User: The target is an Rrf2 family transcriptional regulator from Nitrospirota, possibly just one domain of it.

Target sequence: MSCPVFRETDAAFTERRPMQLTREADYAVRCVLYLASAGGRPAAVGEIAEAQGMSAAFTAKILQKLVNAGIAASRRGVKGGFVLARPPAETTLLEVIEAVQGPLALNICVVDRKNCDRNSRCSVHPVWVEVQADMKKKLESYTFERLLNSSPR

Starting minibinder: MSLEEFLDSEVFKEFLDDLFYVLAIKYVAEDDPEEYEYYEELVERLKEKYGDVLGEELIERFIELYEEFAEEADDDPDEWDELIIRIAEALRNA

Predicted complex (target, then binder):
């Protein structure tokens, strides 16, 4: 009835993810870009969702994570809304991505050396560390002020 | 106004906008008593604003069903879009 190969493969795929941004991260970047363009004017969930072509329910989930991470803030009042917690010049692409999907890691051994079965002399591990550092540095170099200035929207 | 009329109305868009703000504050409020008190105030404002249209019990049911369905929704915007449809269907069958 069951095939051990299929079951092992299914379990392994359950714990593995492709090298892609999550849907949450992609939409989080869109939310922050909109808030940055709003220039400190509070924006409601529905406003953000409509402007960015996103699900309002999903946008609400993402805004909760951004507020918890200190990237966005709620504003009280008759019509409550959301703003960036810091200026766009101080808000980076990297921190927005990591706020919703967690720290970027190219391989499990970069997260924790003990995740790798190989001896500590693995010649590939340093490559993963270097490439990950370069990727994070590149993403950190993009502020939302910079993104707004280069956007045709 | 009946449930069906509400779900087809401009008021429904306004309700969802207000509801999603209230739900976003709920998660901020989990560990902050002053923010939780504000969340409770916002829920009462929802009931005051929309209670005469549908009744406070329907608003409470909407929030309950949203939270129930959201627990199992994944990182897929289509599942989150479907939450509202599922809630509407659940409310119609009640």
């Amino acid at each position: 009835m069951s095939c051990p190969v299929f079951r092992e493969t299914d379990a392994a795929f359950t714990e593995r993810r492709p090298m892609q941004l999550t849907r949450e991260a992609d939409y989080a970047v869109r939310c922050v870009l909109y808030l940055a363009s709003a220039g400190g004017r509070p924006a409601a969930v529905g406003e953000i969702a409509e402007a960015q072509g996103m699900s309002a329910a999903f946008t609400a989930k993402i805004l909760q994570k951004l507020v918890n991470a200190g990237i966005a803030a709620s504003r009280r009042g008759v019509k409550g809304g959301f703003v960036l917690a810091r200026p766009p010049a101080e808000t980076t692409l990297l921190e927005v991505i990591e706020a919703v999907q967690g720290p970027l890691a190219l391989n499990i051994c970069v997260v924790d050396r003990k995740n790798c079965d190989r001896n500590s002399r693995c010649s590939v591990h340093p490559v993963w560390v270097e490439v990950q550092a370069d990727m994070k540095k590149k993403l950190e170099s993009y502020t939302f002020e910079r993104l707004l200035n280069s956007s045709p929207r | 106004m009946s449930l069906e009329e509400f779900l087809d109305s401009e008021v429904f868009k306004e309700f969802l906008d207000d509801l999603f703000y209230v739900l976003a504050i709920k998660y901020v409020a989990e560990d902050d008593p002053e923010e939780y008190e504000y969340y409770e105030e916002l829920v009462e404002r929802l009931k005051e604003k929309y209670g005469d249209v549908l009744g406070e019990e329907l608003i409470e049911r909407f929030i309950e069903l949203y939270e129930e369905f959201a627990e199992e929704a994944d990182d897929d915007p289509d599942e989150w879009d479907e939450l509202i449809i599922r809630i509407a269907e659940a409310l119609r069958n009640a």

Where is the site?

Model: It spans helical target residues, including R23, E24 and much of A56 to N68, plus strand residues S74 and F82 and the loop between them. All structures and binding outcomes here are computed, not measured.

User: The first trial changes the binder by I63→M/A70→E/W80→Y. Only W80 has steady contacts, with target A57, F58 and K61. Does this weaken the interaction?

Model: No, the predicted interaction tightens, and this becomes the baseline. Y80 keeps those partners, E70 grazes target K61, and M63 stays off the target. Binder D75 gains target F58. The smaller ring may fit better, but this trial cannot apportion credit.

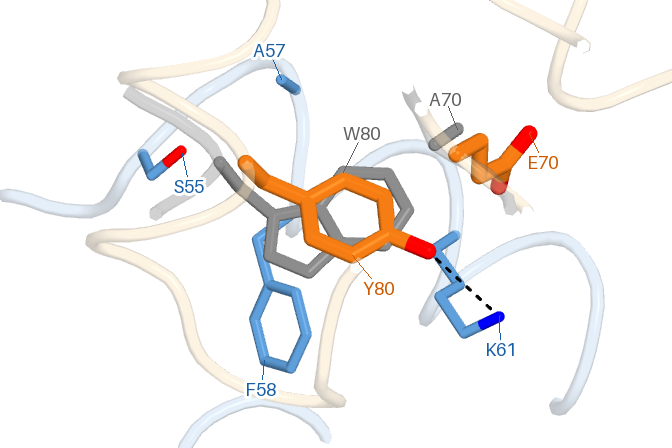
W80→Y and A70→E near target A57, F58 and K61, with old side chains gray, new ones orange and target residues blue. Only one of the repeated predictions is pictured each time, with dashes for its possible hydrogen bonds; the discussion ignores those that don't recur across predictions.

User: Binder D76 forms a salt bridge with target R23. Where does D76→S land relative to the baseline?

Model: Below it, in the predictions. Serine only brushes target F58, and binder D78 also loses its bridge to R23. That arginine probably favors acidic neighbors.

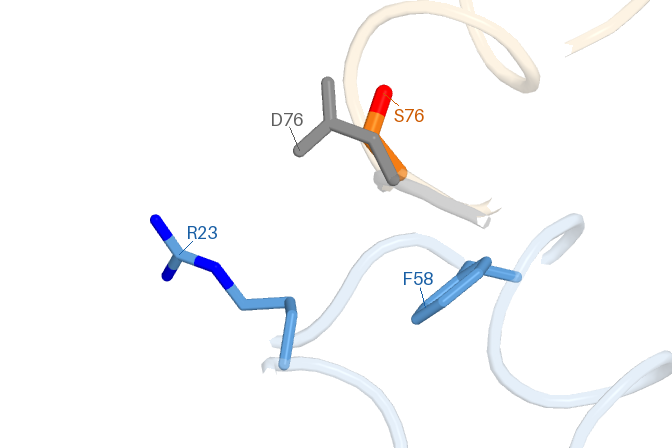
D76→S beside target R23 and F58.

User: Binder I25 grazes target S74 and F82, D75 touches E24 and F58 and pairs with K65, and Y80 covers A57, F58 and K61. Is it true that I25→V/D75→E/Y80→E would leave binding unaffected?

Model: No, predicted binding drops sharply, and the binder cannot be placed reliably. Putting a charge on a largely nonpolar patch at position 80 is a plausible cause, though not isolated.

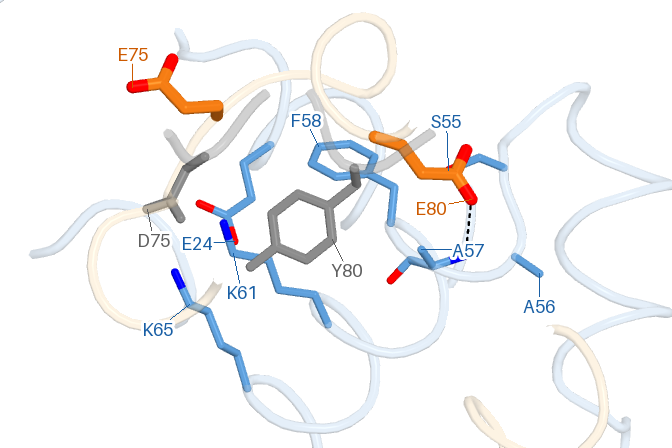
Y80→E and D75→E near target E24, A57, F58, K61 and K65.

User: Binder A24 rests against target A60 and F82, while D31 has no lasting contact. With A24→L/D31→R, does the binder hold on differently?

Model: Yes, it is predicted to hold better, and both substitutions are kept. L24 reaches target L63, Q64 and F82, while binder R31 and Y27 hydrogen-bond to target N68. Fuller hydrophobic packing and the new bonds could each contribute.

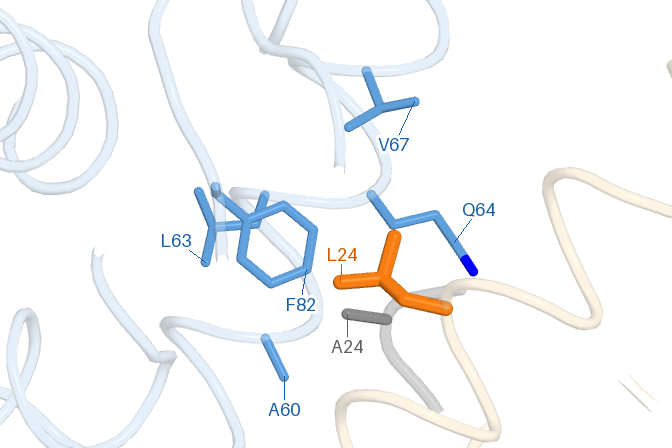
A24→L among target A60, L63, Q64, V67 and F82.

User: Binder Y80 still lies against target A57, F58 and K61. Does the reversal Y80→W weaken the interaction?

Model: Yes, the modelled interaction weakens. Tryptophan meets the same residues, but binder D75 loses target F58. This isolates a preference for tyrosine, perhaps because the larger ring crowds its neighbors.

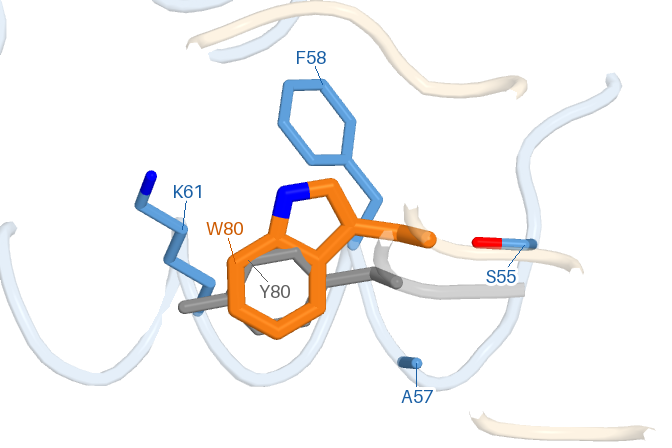
Y80→W beside target S55, A57, F58 and K61.

User: Binder D78 only skims target R23 in this baseline. Where does D78→G land?

Model: Below the baseline, as computed. Glycine makes no steady contact. It removes a negative charge near the arginine and may also loosen the start of the binder's last helix.

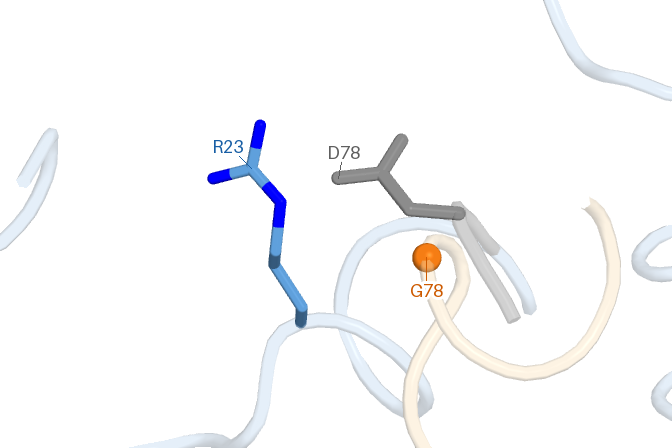
D78→G near target R23.

User: Binder P77 nestles against target R23, Y27 and F58. Would P77→F leave binding unaffected?

Model: No, predicted binding falls steeply. Phenylalanine keeps target R23 and F58 but trades target Y27 for M54. Proline's compact ring probably suits both this spot and the helix's first turn.

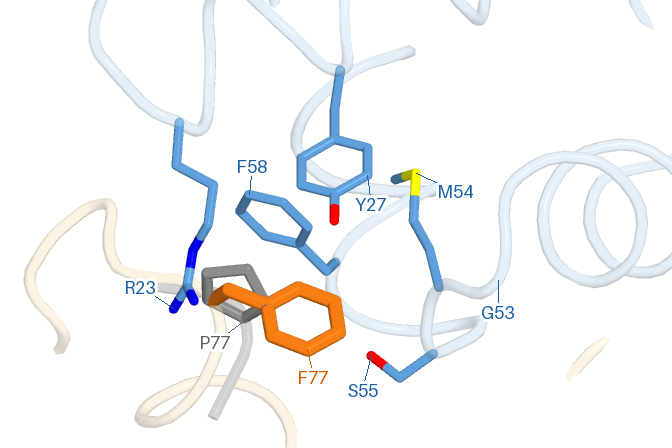
P77→F among target R23, Y27, M54 and F58.

User: Binder Y38 leans on target R76, and Y80 on A57, F58 and K61. Does Y38→F/Y80→R change the binder's hold?

Model: Yes, the predicted hold is far poorer, with no dependable binding arrangement. Both trials placing a charge at position 80 end this way, suggesting a need for an uncharged ring, though each includes other substitutions.

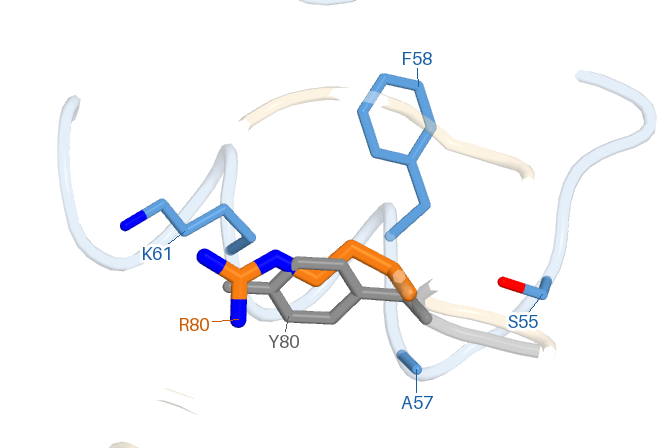
Y80→R beside target S55, A57, F58 and K61.

User: Binder D75 touches target F58 and the like-charged E24, and pairs with K65. Does D75→E alone weaken the interaction?

Model: No, it is essentially unaffected in the model, so the baseline stays. Glutamate keeps the target K65 bridge and E24 contact, exchanging F58 for K61. Either acid seems to serve, so this substitution alone is unlikely to explain the third trial's collapse.

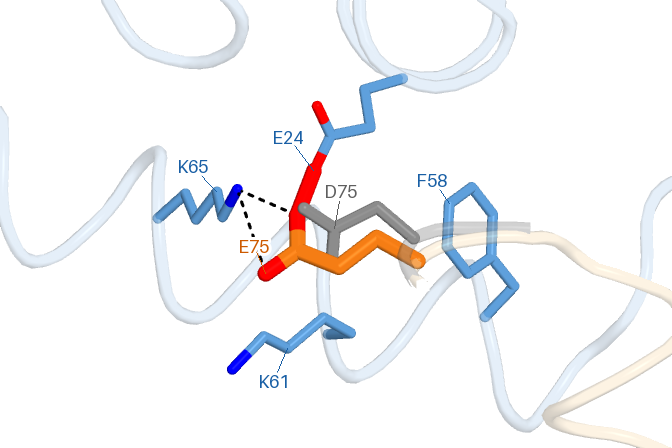
D75→E among target E24, F58, K61 and K65.

User: Binder Y21 hydrogen-bonds to the backbone of target R75 and contacts G80 and F82. Where does Y21→T land?

Model: Above the baseline in the predictions, and it carries forward. Threonine instead touches target V45 and hydrogen-bonds to its backbone. Binder D17 now lies against target G46, and binder I25 against F82, so less bulk may let this helix settle more snugly.

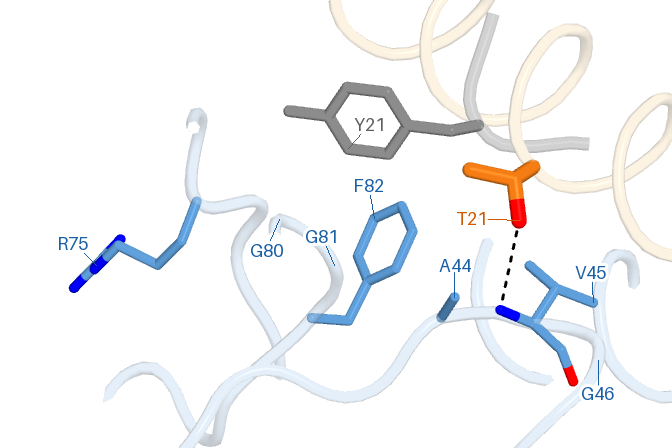
Y21→T near target V45, G46, R75, G80 and F82.

User: Binder E35 forms a salt bridge with target R76. Is it true that E35→S would leave binding unaffected?

Model: Yes, predicted binding is about the same, and the baseline keeps E35. Serine scarcely reaches target R76, but binder D32 takes over the bridge, which probably compensates.

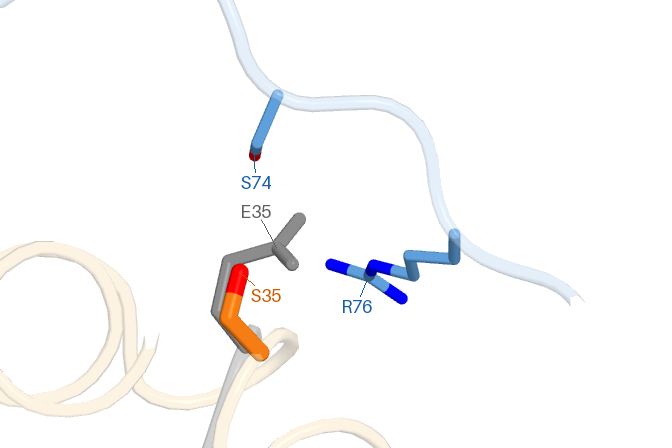
E35→S beside target S74 and R76.

User: Binder F20 covers target A56, A57 and A60. With F20→V, does the binder hold on differently?

Model: Yes, it is expected to hold better, giving a new baseline. Valine touches the same alanines and binder Y66 gains target A57, although binder T21 loses its hydrogen bond. This shallow surface seems to suit a compact side chain.

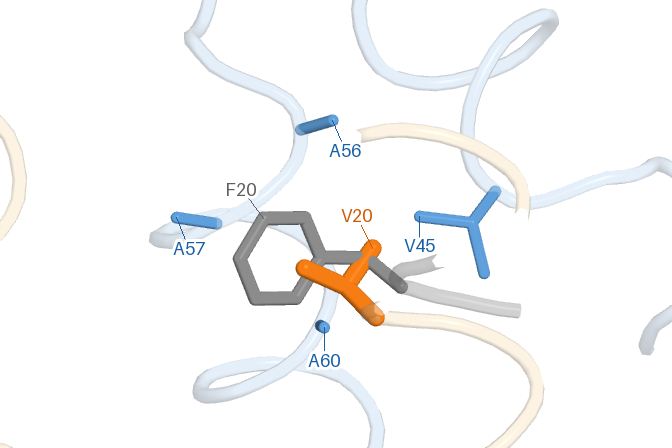
F20→V against target V45, A56, A57 and A60.

User: Binder E40 has no steady target contact. Does E40→L weaken the interaction?

Model: No, the computed interaction is essentially unchanged, and the baseline stands. Leucine also stays clear of the target, which likely explains the indifference.

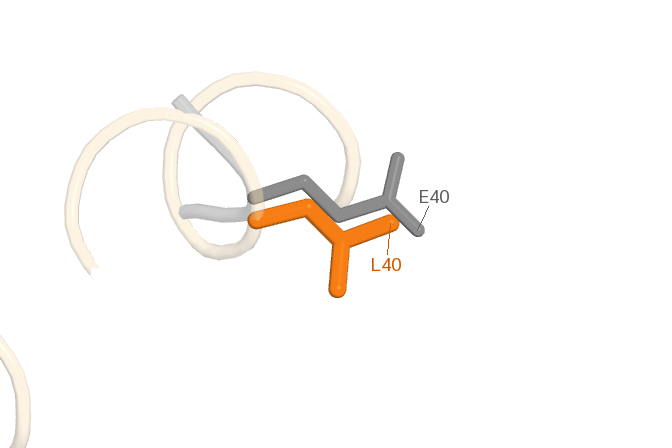
E40→L, with no target residue close enough to draw.

User: Binder L24 sits against target L63, Q64 and F82, and D78 now forms a salt bridge with R23. Where does L24→M/D78→A land?

Model: Far below the baseline, as modelled. Methionine keeps those partners and adds target A60, but binder V20 loses A57 and A60, and binder I25 loses F82. A78 makes no steady contact. Disturbed packing and the missing bridge could both matter.

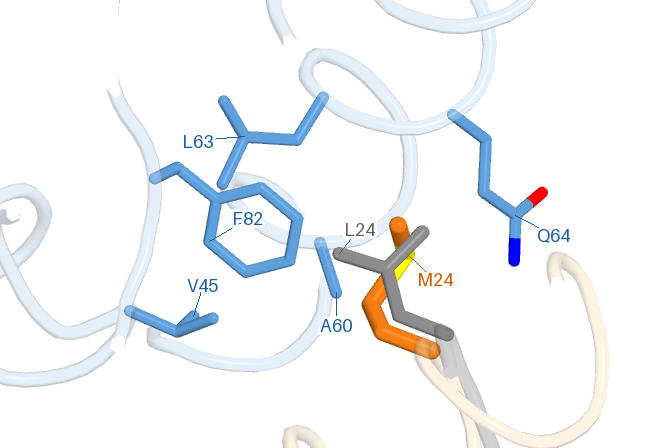
L24→M among target V45, A60, L63, Q64 and F82.

User: Binder V20 touches target A56, A57 and A60, while L16 and D52 have no stable contacts. Would L16→E/V20→A/D52→G leave binding unaffected?

Model: Yes, essentially so in the predictions, and none is kept. A20 retains only target A56, which E16 grazes, and G52 stays away. Binder T21 gains packing with target V45 and binder D81 bonds to S55, perhaps offsetting the loss.

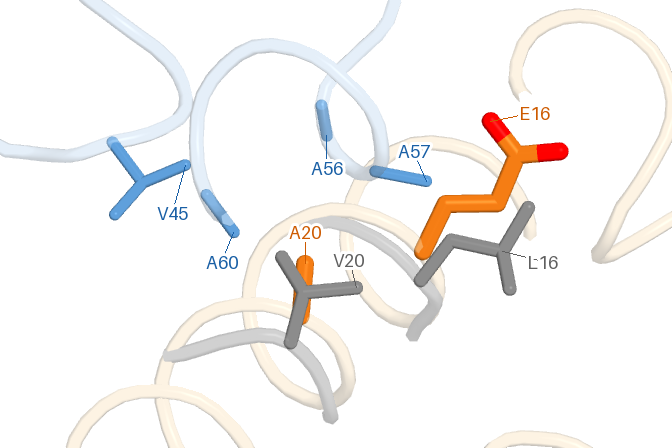
V20→A and L16→E near target V45, A56, A57 and A60.

User: Binder V28 brushes target V67 and S74, E35 pairs with R76, and D75 touches E24 and bridges to K61 and K65. Does V28→L/E35→Q/D75→P change the hold?

Model: Yes, the binder is predicted to lose some hold. L28 contacts target V67 and F82, Q35 hydrogen-bonds to S74, and P75 bonds to K61 through its backbone. Other binder acids pick up target R76, so the lost lysine bridges are a plausible, unproven cause.

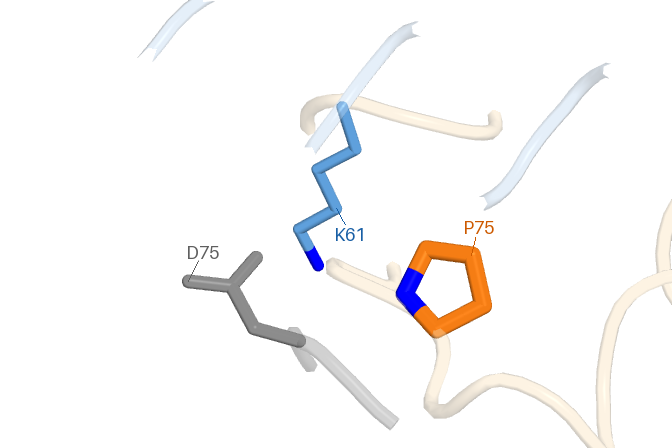
D75→P near target K61, with the old binder laid onto the new pose.

User: Which design is best overall?

Model: The one carrying F20→V/Y21→T/A24→L/D31→R/I63→M/A70→E/W80→Y, which is predicted to bind far better than the start, with a confidently modelled interface.

Final sequence: MSLEEFLDSEVFKEFLDDLVTVLLIKYVAERDPEEYEYYEELVERLKEKYGDVLGEELIERFMELYEEFEEEADDDPDEYDELIIRIAEALRNA

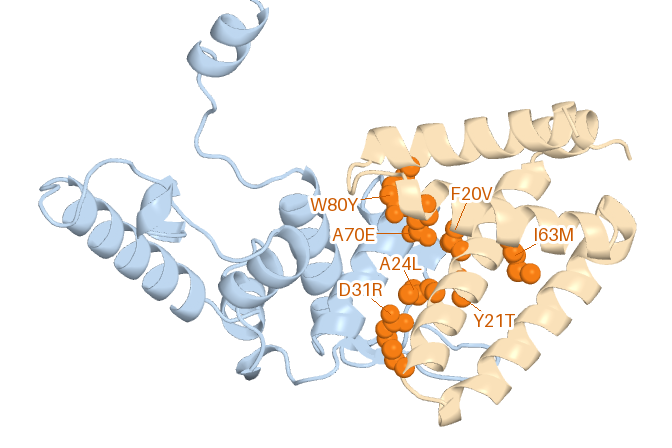
The whole final complex, target pale blue and binder pale orange, with side chains that differ from the start as orange spheres.

User: What does this target want from a binder?

Model: The predictions favor compact side chains at binder 20 and 21, with valine over the target's alanines and threonine next to it. The best design sets binder L24 against target L63, Q64 and F82, adds I25 against F82, and bonds binder Y27 to target N68.

Further along, they favor binder P77 against target R23, Y27 and F58, and binder Y80 over target A57, F58 and K61. Acids suit binder 76 and 78 near target R23, and binder 75 near the lysines, while the E35 bridge appears replaceable.

They disfavor large aromatics at binder 20, 21 and 77, tryptophan at 80, and removing the acids near target R23. Charge at binder 80 also looks risky, although it appears only alongside other substitutions.